Client: The target is a DUF306 domain-containing protein from Cohnella.

Target sequence: MWISWLLLLSSLLNGGPAPSSAAPAAVVHPQPVVPRWELDGVALGDDEWKVAAAWGRPGAIGEDEWHRECAIWSYDDGRNVGLCEGAVSFVQVTANAGRANLNGRELLLEDADLRQALGQPEFEAEDGWGVLNGDEAIKVFVDDRGELVSLDLFGAEC

Starting nanobody, numbered sequentially: QVQLQESGGGLVQSGGSLRLSCAASRNSVSFLIMGWYRQAPGNQRELVASIGFFGGTKYVDSVKGRFTISRDIAENTVYLQMNSLNPEDTAVYYCKGRSGPGSNAKDYWGKGTQVTVSS

Predicted structure:
């Protein structure tokens, strides 16, 4: 009469992982793949096309003082991006933006909120603190009063 | 405040080698972008080599293959190994640290060390 469609679904599409990790101890688990950070829709290594699609045309283009072959695109809404040989080398969102989006999560650009959202700092310096994700870093810059200046994403090219 | 102090400069004959050191304060080398600059008389100060936050290195063409930048995080020190020196390498060499990319970063400079390469 009726086909047991439920049997096919229960055996193949039990989408939940196994509830137990009591698998044989000899099994070597792969290293987890941590997603690359994307700040306001821009990631390290993105091309100019992706930046323009995400943020539109920059208000100004300048030279990077450390790498004369690199450009800095500046936006009136407080976003900046460094580009070396057509690839994103850093992403910056200044405090004036008020908020930033990190991998789909909205962050309030204030030091206390960022400390709660980003977790335990992995490094601290006199002008800020930050966290790491593989070969990428997020640094939270603060001024001498401890007020937020910017949230910067950068990697091996910096 | 981070302080940088260079050492290892001096007089060397053409074809010789020198190793410059830059000692940093406050356990800072692992969290700075570090570089060596040089300034010959009558010229502007120019970047020679840099080592990034994650240890990636960059060199200007005139020193590539002869100079090596490195760091020792445990000793909080950056090095410039200079091989196959020629008289055009004569300059004051400066260590620079930068606390991140972009305009919000702080810059730290050493006092400089003289390198003189005789013919």
């Amino acid at each position: 009469m009726w086909i047991s469609w439920l049997l096919l679904l229960s055996s193949l599409l039990n989408g939940g992982p196994a509830p137990s990790s009591a698998a044989p101890a000899a099994v070597v688990h792969p290293q987890p793949v941590v997603p690359r950070w994307e700040l306001d829709g821009v990631a390290l290594g993105d091309d100019e096309w992706k930046v323009a699609a995400a943020w539109g045309r920059p208000g100004a283009i300048g030279e990077d003082e450390w790498h004369r072959e690199c450009a800095i695109w500046s936006y009136d809404d407080g976003r900046n991006v460094g580009l070396c040989e057509g690839a994103v080398s850093f992403v910056q969102v200044t405090a004036n933006a008020g908020r930033a989006n990190l991998n789909g999560r909205e962050l309030l650009l204030e030091d206390a909120d960022l400390r709660q959202a980003l977790g335990q700092p992995e490094f601290e310096a006199e002008d800020g603190w930050g966290v790491l994700n593989g070969d990428e870093a997020i640094k939270v810059f603060v001024d001498d009063r401890g007020e937020l200046v910017s949230l910067d994403l950068f990697g091996a090219e910096c | 405040q981070v302080q940088l102090q260079e050492s290892g400069g001096g007089l060397v004959q053409s074809g010789g080698s020198l190793r410059l050191s830059c000692a940093a304060s406050r356990n800072s080398v692992s969290f700075l972008i570090m570089g060596w600059y040089r300034q010959a008389p009558g010229n502007q100060r120019e970047l020679v080599a840099s080592i990034g936050f994650f240890g990636g290195t960059k060199y200007v063409d005139s020193v590539k293959g002869r100079f090596t930048i490195s760091r020792d995080i445990a000793e909080n020190t950056v090095y410039l190994q200079m091989n196959s020196l020629n008289p055009e390498d004569t300059a004051v060499y400066y260590c620079k640290g930068r606390s991140g990319p972009g305009s919000n970063a702080k810059d730290y400079w050493g006092k400089g060390t003289q390198v003189t390469v005789s013919s």

Consultant: Every structure here, and every verdict on whether binding rises, falls or holds, is computed rather than measured.

Client: The first variant has S to T at position 30, in CDR1, where the serine makes no consistent target contact. What happens?

Consultant: It is predicted to improve binding and becomes the current lead. T30 rests against target F123, and its backbone hydrogen-bonds to target D127 and K139. Binder N27, V29 and L32 also gain contacts, although F31, I33 and F53 lose some. Threonine's extra methyl may help seat the loop.

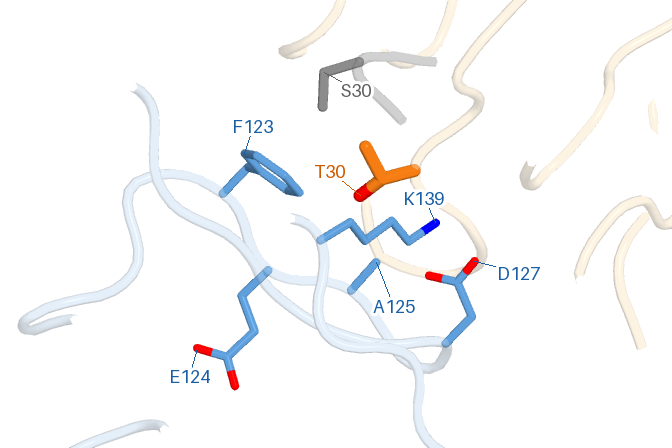
S to T at position 30 near target F123, D127 and K139, with the old side chain gray, the new one orange and target residues blue. Here and below, any dashes link polar atoms that lie close in one sampled model; only those that persist from model to model count as bonds in the text.

Client: What about N to T at position 27 with N to L at position 104, in CDR3? N27 shares a backbone hydrogen bond with target E126; N104 touches target F141 and hydrogen-bonds to S150 and D152.

Consultant: Predicted affinity is much lower. The binder shifts, T27 only grazes target A125, and L104 meets target Q92. Both asparagines' hydrogen bonds disappear and T30 loses contacts, so either substitution could be responsible.

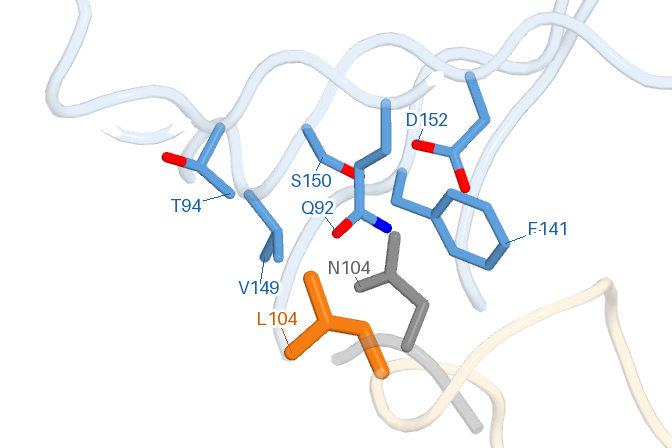
N to L at position 104, with target Q92, F141, S150 and D152.

Client: And I to Y at position 33 with F to I at position 53, in CDR2? I33 touches target W66, while F53 lies against target F123, L132 and F154.

Consultant: That pair is predicted to be very damaging. Y33 trades W66 for the target's G155 to C158 stretch, and I53 no longer reaches F154. Losing those aromatic partners may outweigh the tyrosine's new backbone hydrogen bonds.

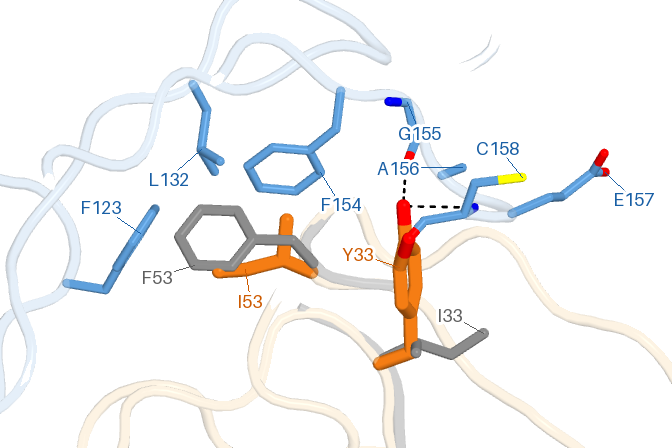
I to Y at position 33 and F to I at position 53, with target F123, F154 and C158.

Client: In CDR3, R98 forms a salt bridge with target D64 and touches W66. Suppose R to V at position 98 comes with N to R at position 104, the residue bonded to target S150 and D152?

Consultant: These are predicted to be tolerated, leaving the current lead in place. V98 still touches W66, and R104 meets target T94. The salt bridge and N104's hydrogen bonds seem dispensable, which casts suspicion on position 27 in the earlier pair.

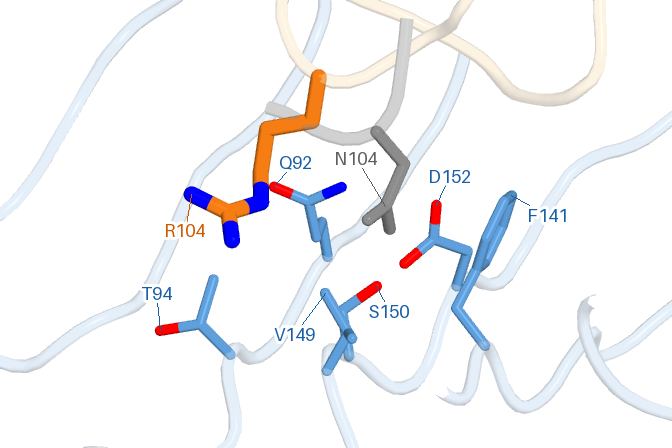
N to R at position 104, with target T94, S150 and D152.

Client: How about N to M at position 27 and R to F at position 98, the residues engaging target E126 and target D64 and W66, respectively?

Consultant: This is expected to be a far weaker binder. No reliable binding arrangement emerges, so contacts cannot explain it. Replacing N27 is again a suspect, but the phenylalanine might also fit poorly.

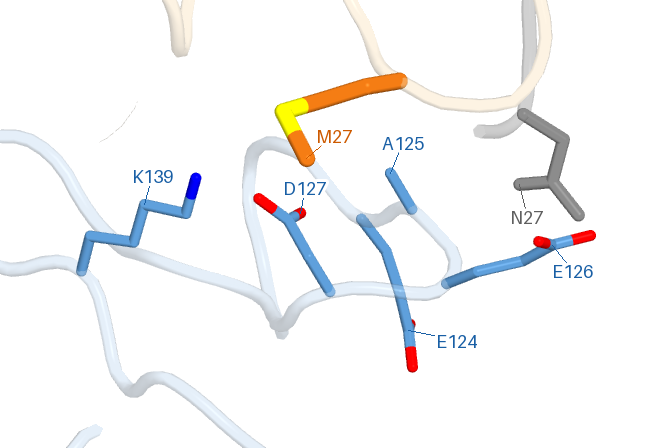
N to M at position 27, overlaid on the current lead's pose near target E126 and D127.

Client: Next is L to G at position 32 with F to P at position 54. L32 touches target F154; F54, in CDR2, covers target L132, D135, E136, A137 and G155.

Consultant: Together they are predicted to impair binding severely. The binder repositions, G32 only skims target F154 and G155, and P54 lands by target H67 and C84. Several CDR1 contacts vanish. Both substitutions remove hydrophobic bulk and alter backbone flexibility, plausibly unsettling the loops.

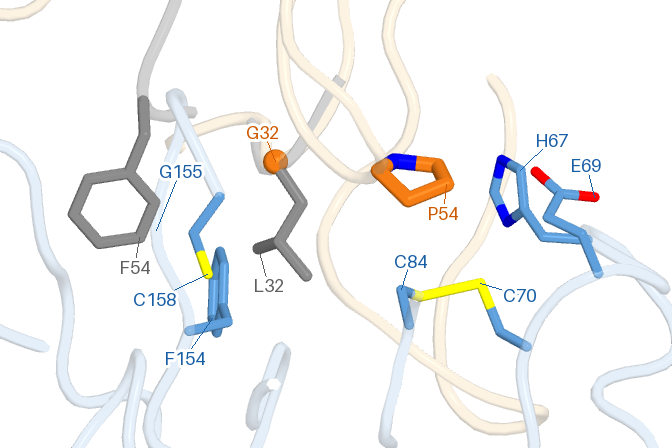
L to G at position 32 and F to P at position 54, with target H67, C84 and F154.

Client: What does F to A at position 54 do alone, at that same target patch?

Consultant: Predicted affinity is lower. A54 reaches just target D135 and A156, although binder F53 picks up A137. A methyl group is probably too small to cover this surface.

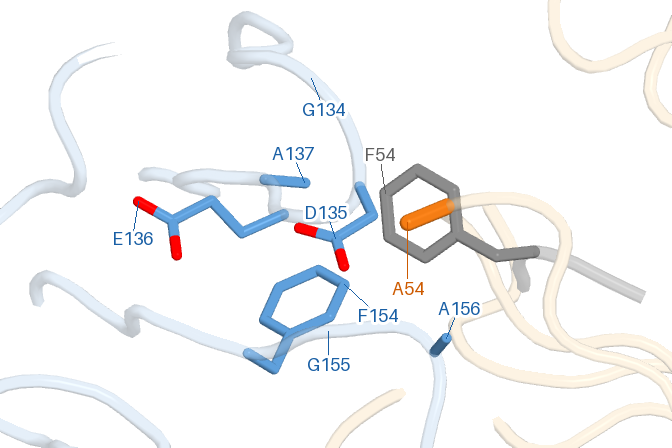
F to A at position 54, with target D135, E136, A137 and A156.

Client: Consider L to Y at position 32 with G to S at position 100. L32 sits against target F154, and G100, in CDR3, brushes target F141.

Consultant: The combination is predicted to be advantageous, and both substitutions enter the current lead. Y32 keeps F154, S100 settles against F141, and binder K106 gains a salt bridge with target D144, though S103 and N104 lose hydrogen bonds. Aromatic contact at 32 or a steadier CDR3 could explain the gain.

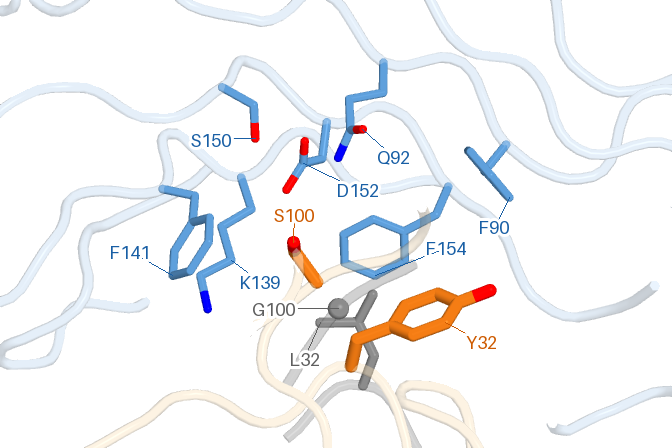
L to Y at position 32 and G to S at position 100, with target F141 and F154.

Client: S99 touches target F141 and hydrogen-bonds through its backbone to target K139. What comes of S to W at position 99?

Consultant: It is predicted to be highly damaging. W99 still contacts F141, but the K139 bond and K106's salt bridge are gone. The indole is probably too bulky here.

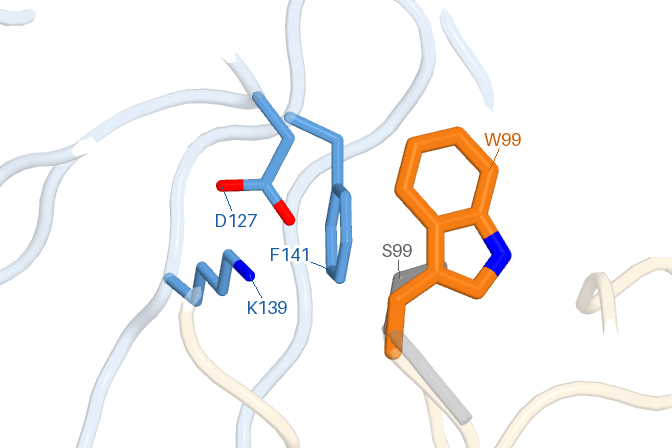
S to W at position 99, with target D127, K139 and F141.

Client: What of K to Q at position 58 with G to I at position 102? K58, in CDR2, touches target H67; G102 lightly contacts target I72, F90 and Q92.

Consultant: A weaker binder is expected. Q58 adds a hydrogen bond to H67, and I102 lies against target N80, F90 and Q92. Binder S100 gains a bond to Q92 as P101 loses one. These contacts don't explain the decline.

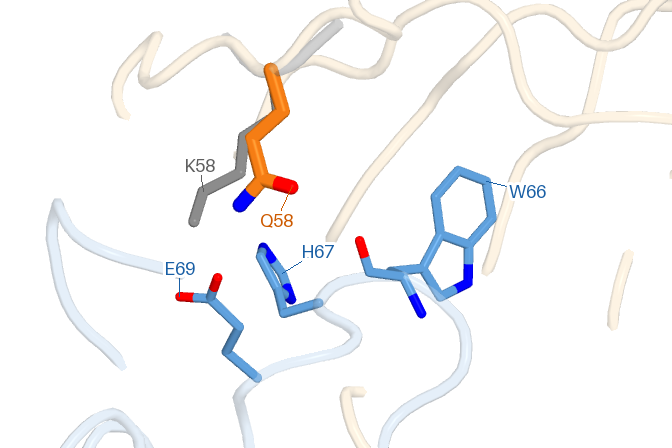
K to Q at position 58, with target W66, H67 and E69.

Client: Then F to Y at position 53 with K to T at position 96? F53 now contacts target F123, L132, A137 and F154, while K96, in CDR3, touches target W66 and forms a salt bridge with E65.

Consultant: Predicted affinity is about the same, so neither is kept. Y53 retains only F154, and T96 only W66. Those aromatic partners may matter more than the salt bridge.

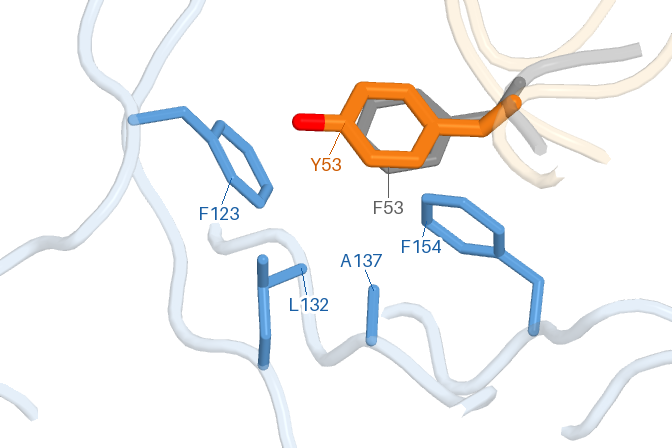
F to Y at position 53, with target F123, L132, A137 and F154.

Client: And N to T at position 27, by target E126, combined with F to V at position 53, in that hydrophobic patch?

Consultant: This is predicted to impair binding greatly, and the model finds no convincing placement. Both positions have featured in earlier steep declines, always with another substitution, so the blame cannot be divided.

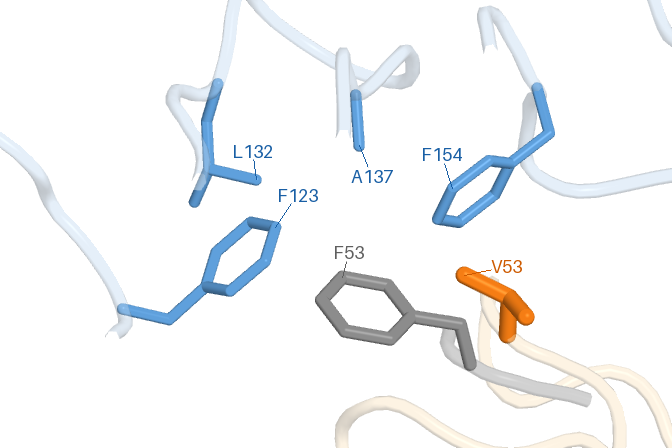
F to V at position 53, overlaid on the current lead's pose near target F123, L132 and F154.

Client: How do G to Y at position 102 and S to T at position 103 fare? Both old residues graze target Q92, and G102 also skims I72 and F90.

Consultant: They are predicted to be tolerated, and the current lead stands. Y102 lies against target I72, N80 and F90, with a backbone hydrogen bond to Q92; T103 makes only faint contact. There seems to be room for a ring, without evident reward.

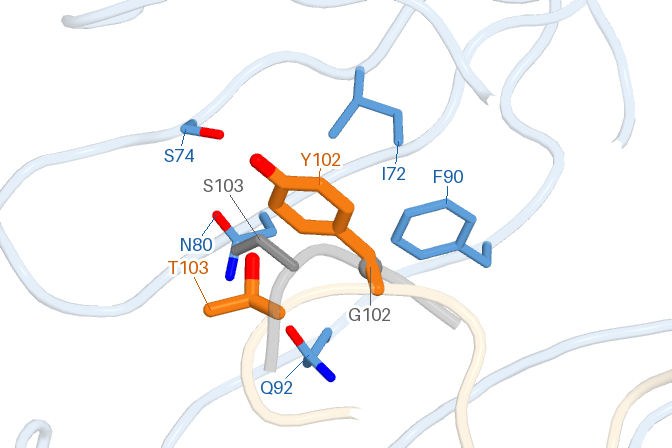
G to Y at position 102 and S to T at position 103, with target N80, F90 and Q92.

Client: Take F to L at position 54 with K to N at position 58. F54 spans target L132, D135 to A137, G155 and A156, and K58 touches target H67.

Consultant: This variant is expected to be a stronger binder and becomes the current lead. L54 keeps E136, G155 and A156. N58 keeps H67 and hydrogen-bonds to target W66's backbone, while binder G56 gains a backbone bond with A156. Leucine may supply enough bulk while letting CDR2 settle, though neither substitution is isolated.

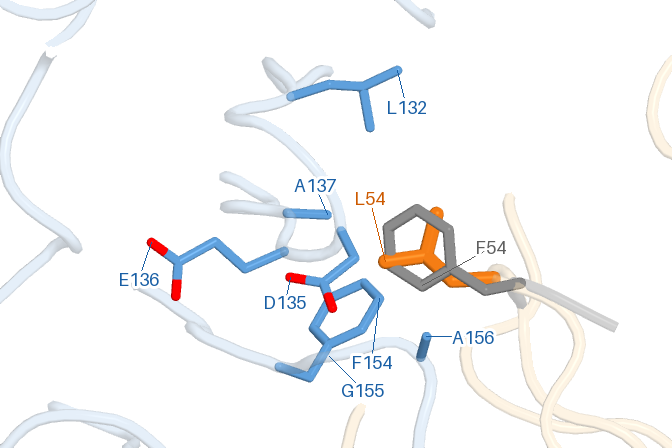
F to L at position 54, with target E136, G155 and A156.

Client: What about V to N at position 29 with T to E at position 30? V29 touches target D127; T30 touches target F123 and bonds to D127 and K139.

Consultant: Predicted affinity falls sharply. N29 only brushes target A125 and E126. E30 contacts F123 and A125 but lacks the backbone bonds, and N27's bond goes too. A carboxylate probably suits this acidic stretch poorly.

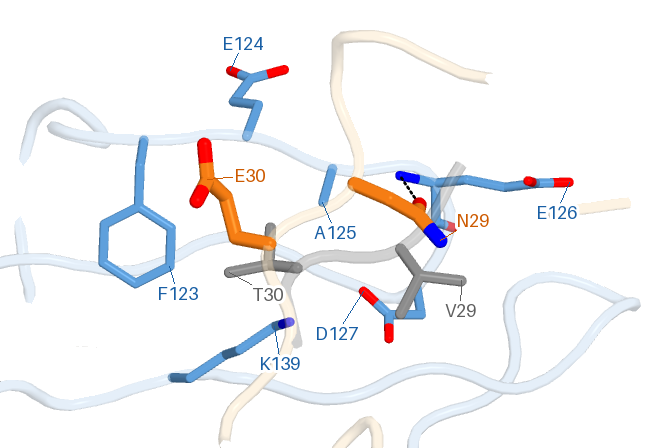
V to N at position 29 and T to E at position 30, with target F123, E126 and D127.

Client: And V to E at position 29, beside target D127, with I to T at position 33, against target W66?

Consultant: A much weaker binder is expected. E29 puts negative charge next to D127, T33 still touches W66, and binder S99 loses its target contacts. Repulsion is a likely cause, though the smaller, more polar T33 may contribute.

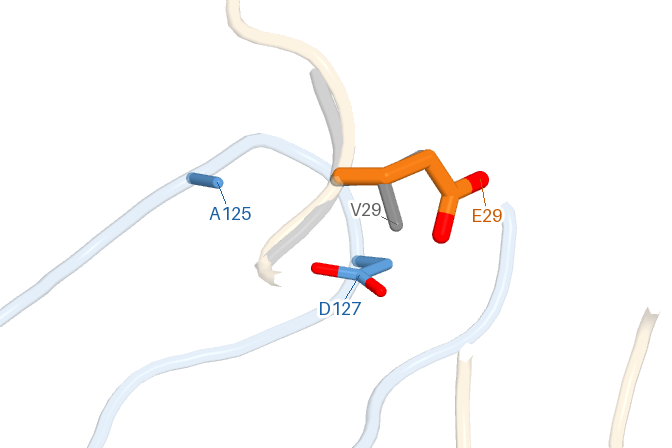
V to E at position 29, with target A125 and D127.

Client: In CDR2, S50 touches target W66 and G52 has no regular partner. What follows from S to E at position 50 and G to Y at position 52?

Consultant: Predicted affinity is essentially unchanged, so the current lead stays. E50 hydrogen-bonds to target W66 and H67, and Y52 lies along target A156 to C158. Framework residues Y37 and L47 lose W66, perhaps cancelling those gains.

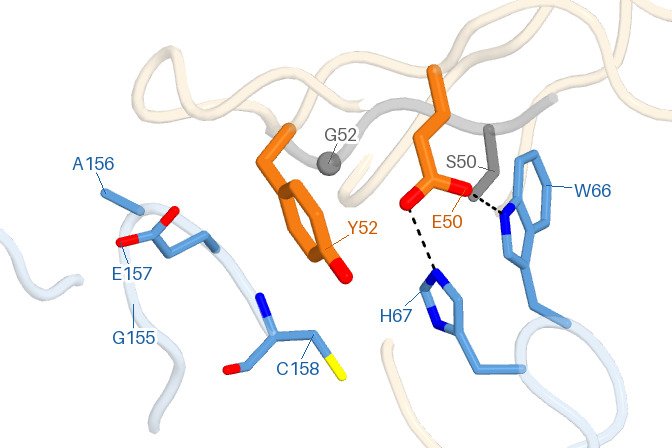
S to E at position 50 and G to Y at position 52, with target W66, H67 and C158.

Client: What about S to F at position 99, where the serine engages target K139 and F141?

Consultant: It is predicted to be strongly damaging. F99 keeps both contacts, but binder N27, V29 and T30 each lose one. As with tryptophan, a large ring seems to disturb contacts elsewhere.

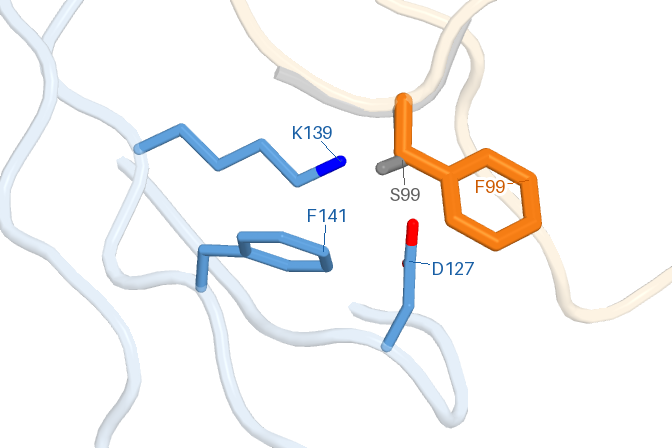
S to F at position 99, with target D127, K139 and F141.

Client: Which design comes out best overall?

Consultant: The current lead, carrying T30, Y32, L54, N58 and S100. Its predicted affinity is far higher than the starting nanobody's, and its interface is modelled with confidence.

Final sequence: QVQLQESGGGLVQSGGSLRLSCAASRNSVTFYIMGWYRQAPGNQRELVASIGFLGGTNYVDSVKGRFTISRDIAENTVYLQMNSLNPEDTAVYYCKGRSSPGSNAKDYWGKGTQVTVSS

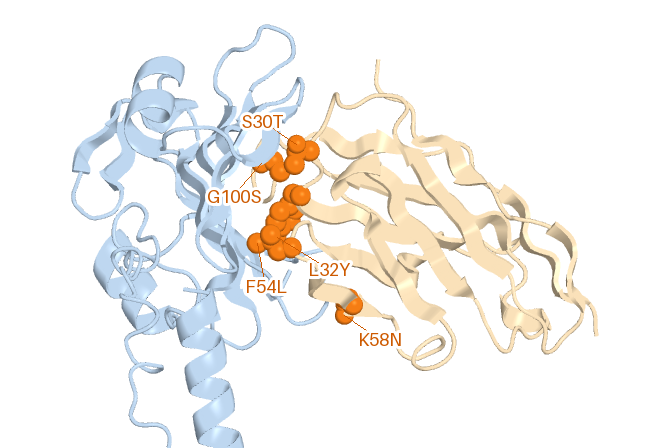
The final complex, target pale blue and binder pale orange, with side chains that differ from the start as orange spheres.

Client: So what does this target want?

Consultant: The predictions favor a CDR1 fitted along target F123 to D127, with N27 and T30 making backbone hydrogen bonds and V29 staying nonpolar. They favor aromatic binder residues at 32 and 53 against target F154, leucine-sized hydrophobic bulk at 54, and N58 beside target W66 and H67. Binder I33, Y37, L47, K96 and R98 surround W66, although the charges at 96 and 98 seem optional. In CDR3, small serines at 99 and 100 suit target F141.

The predictions disfavor large rings at 99 and alanine at 54. On less direct evidence from paired substitutions, they also disfavor replacing N27, acidic residues at 29 or 30, branched aliphatic residues at 53, and glycine at 32 or proline at 54.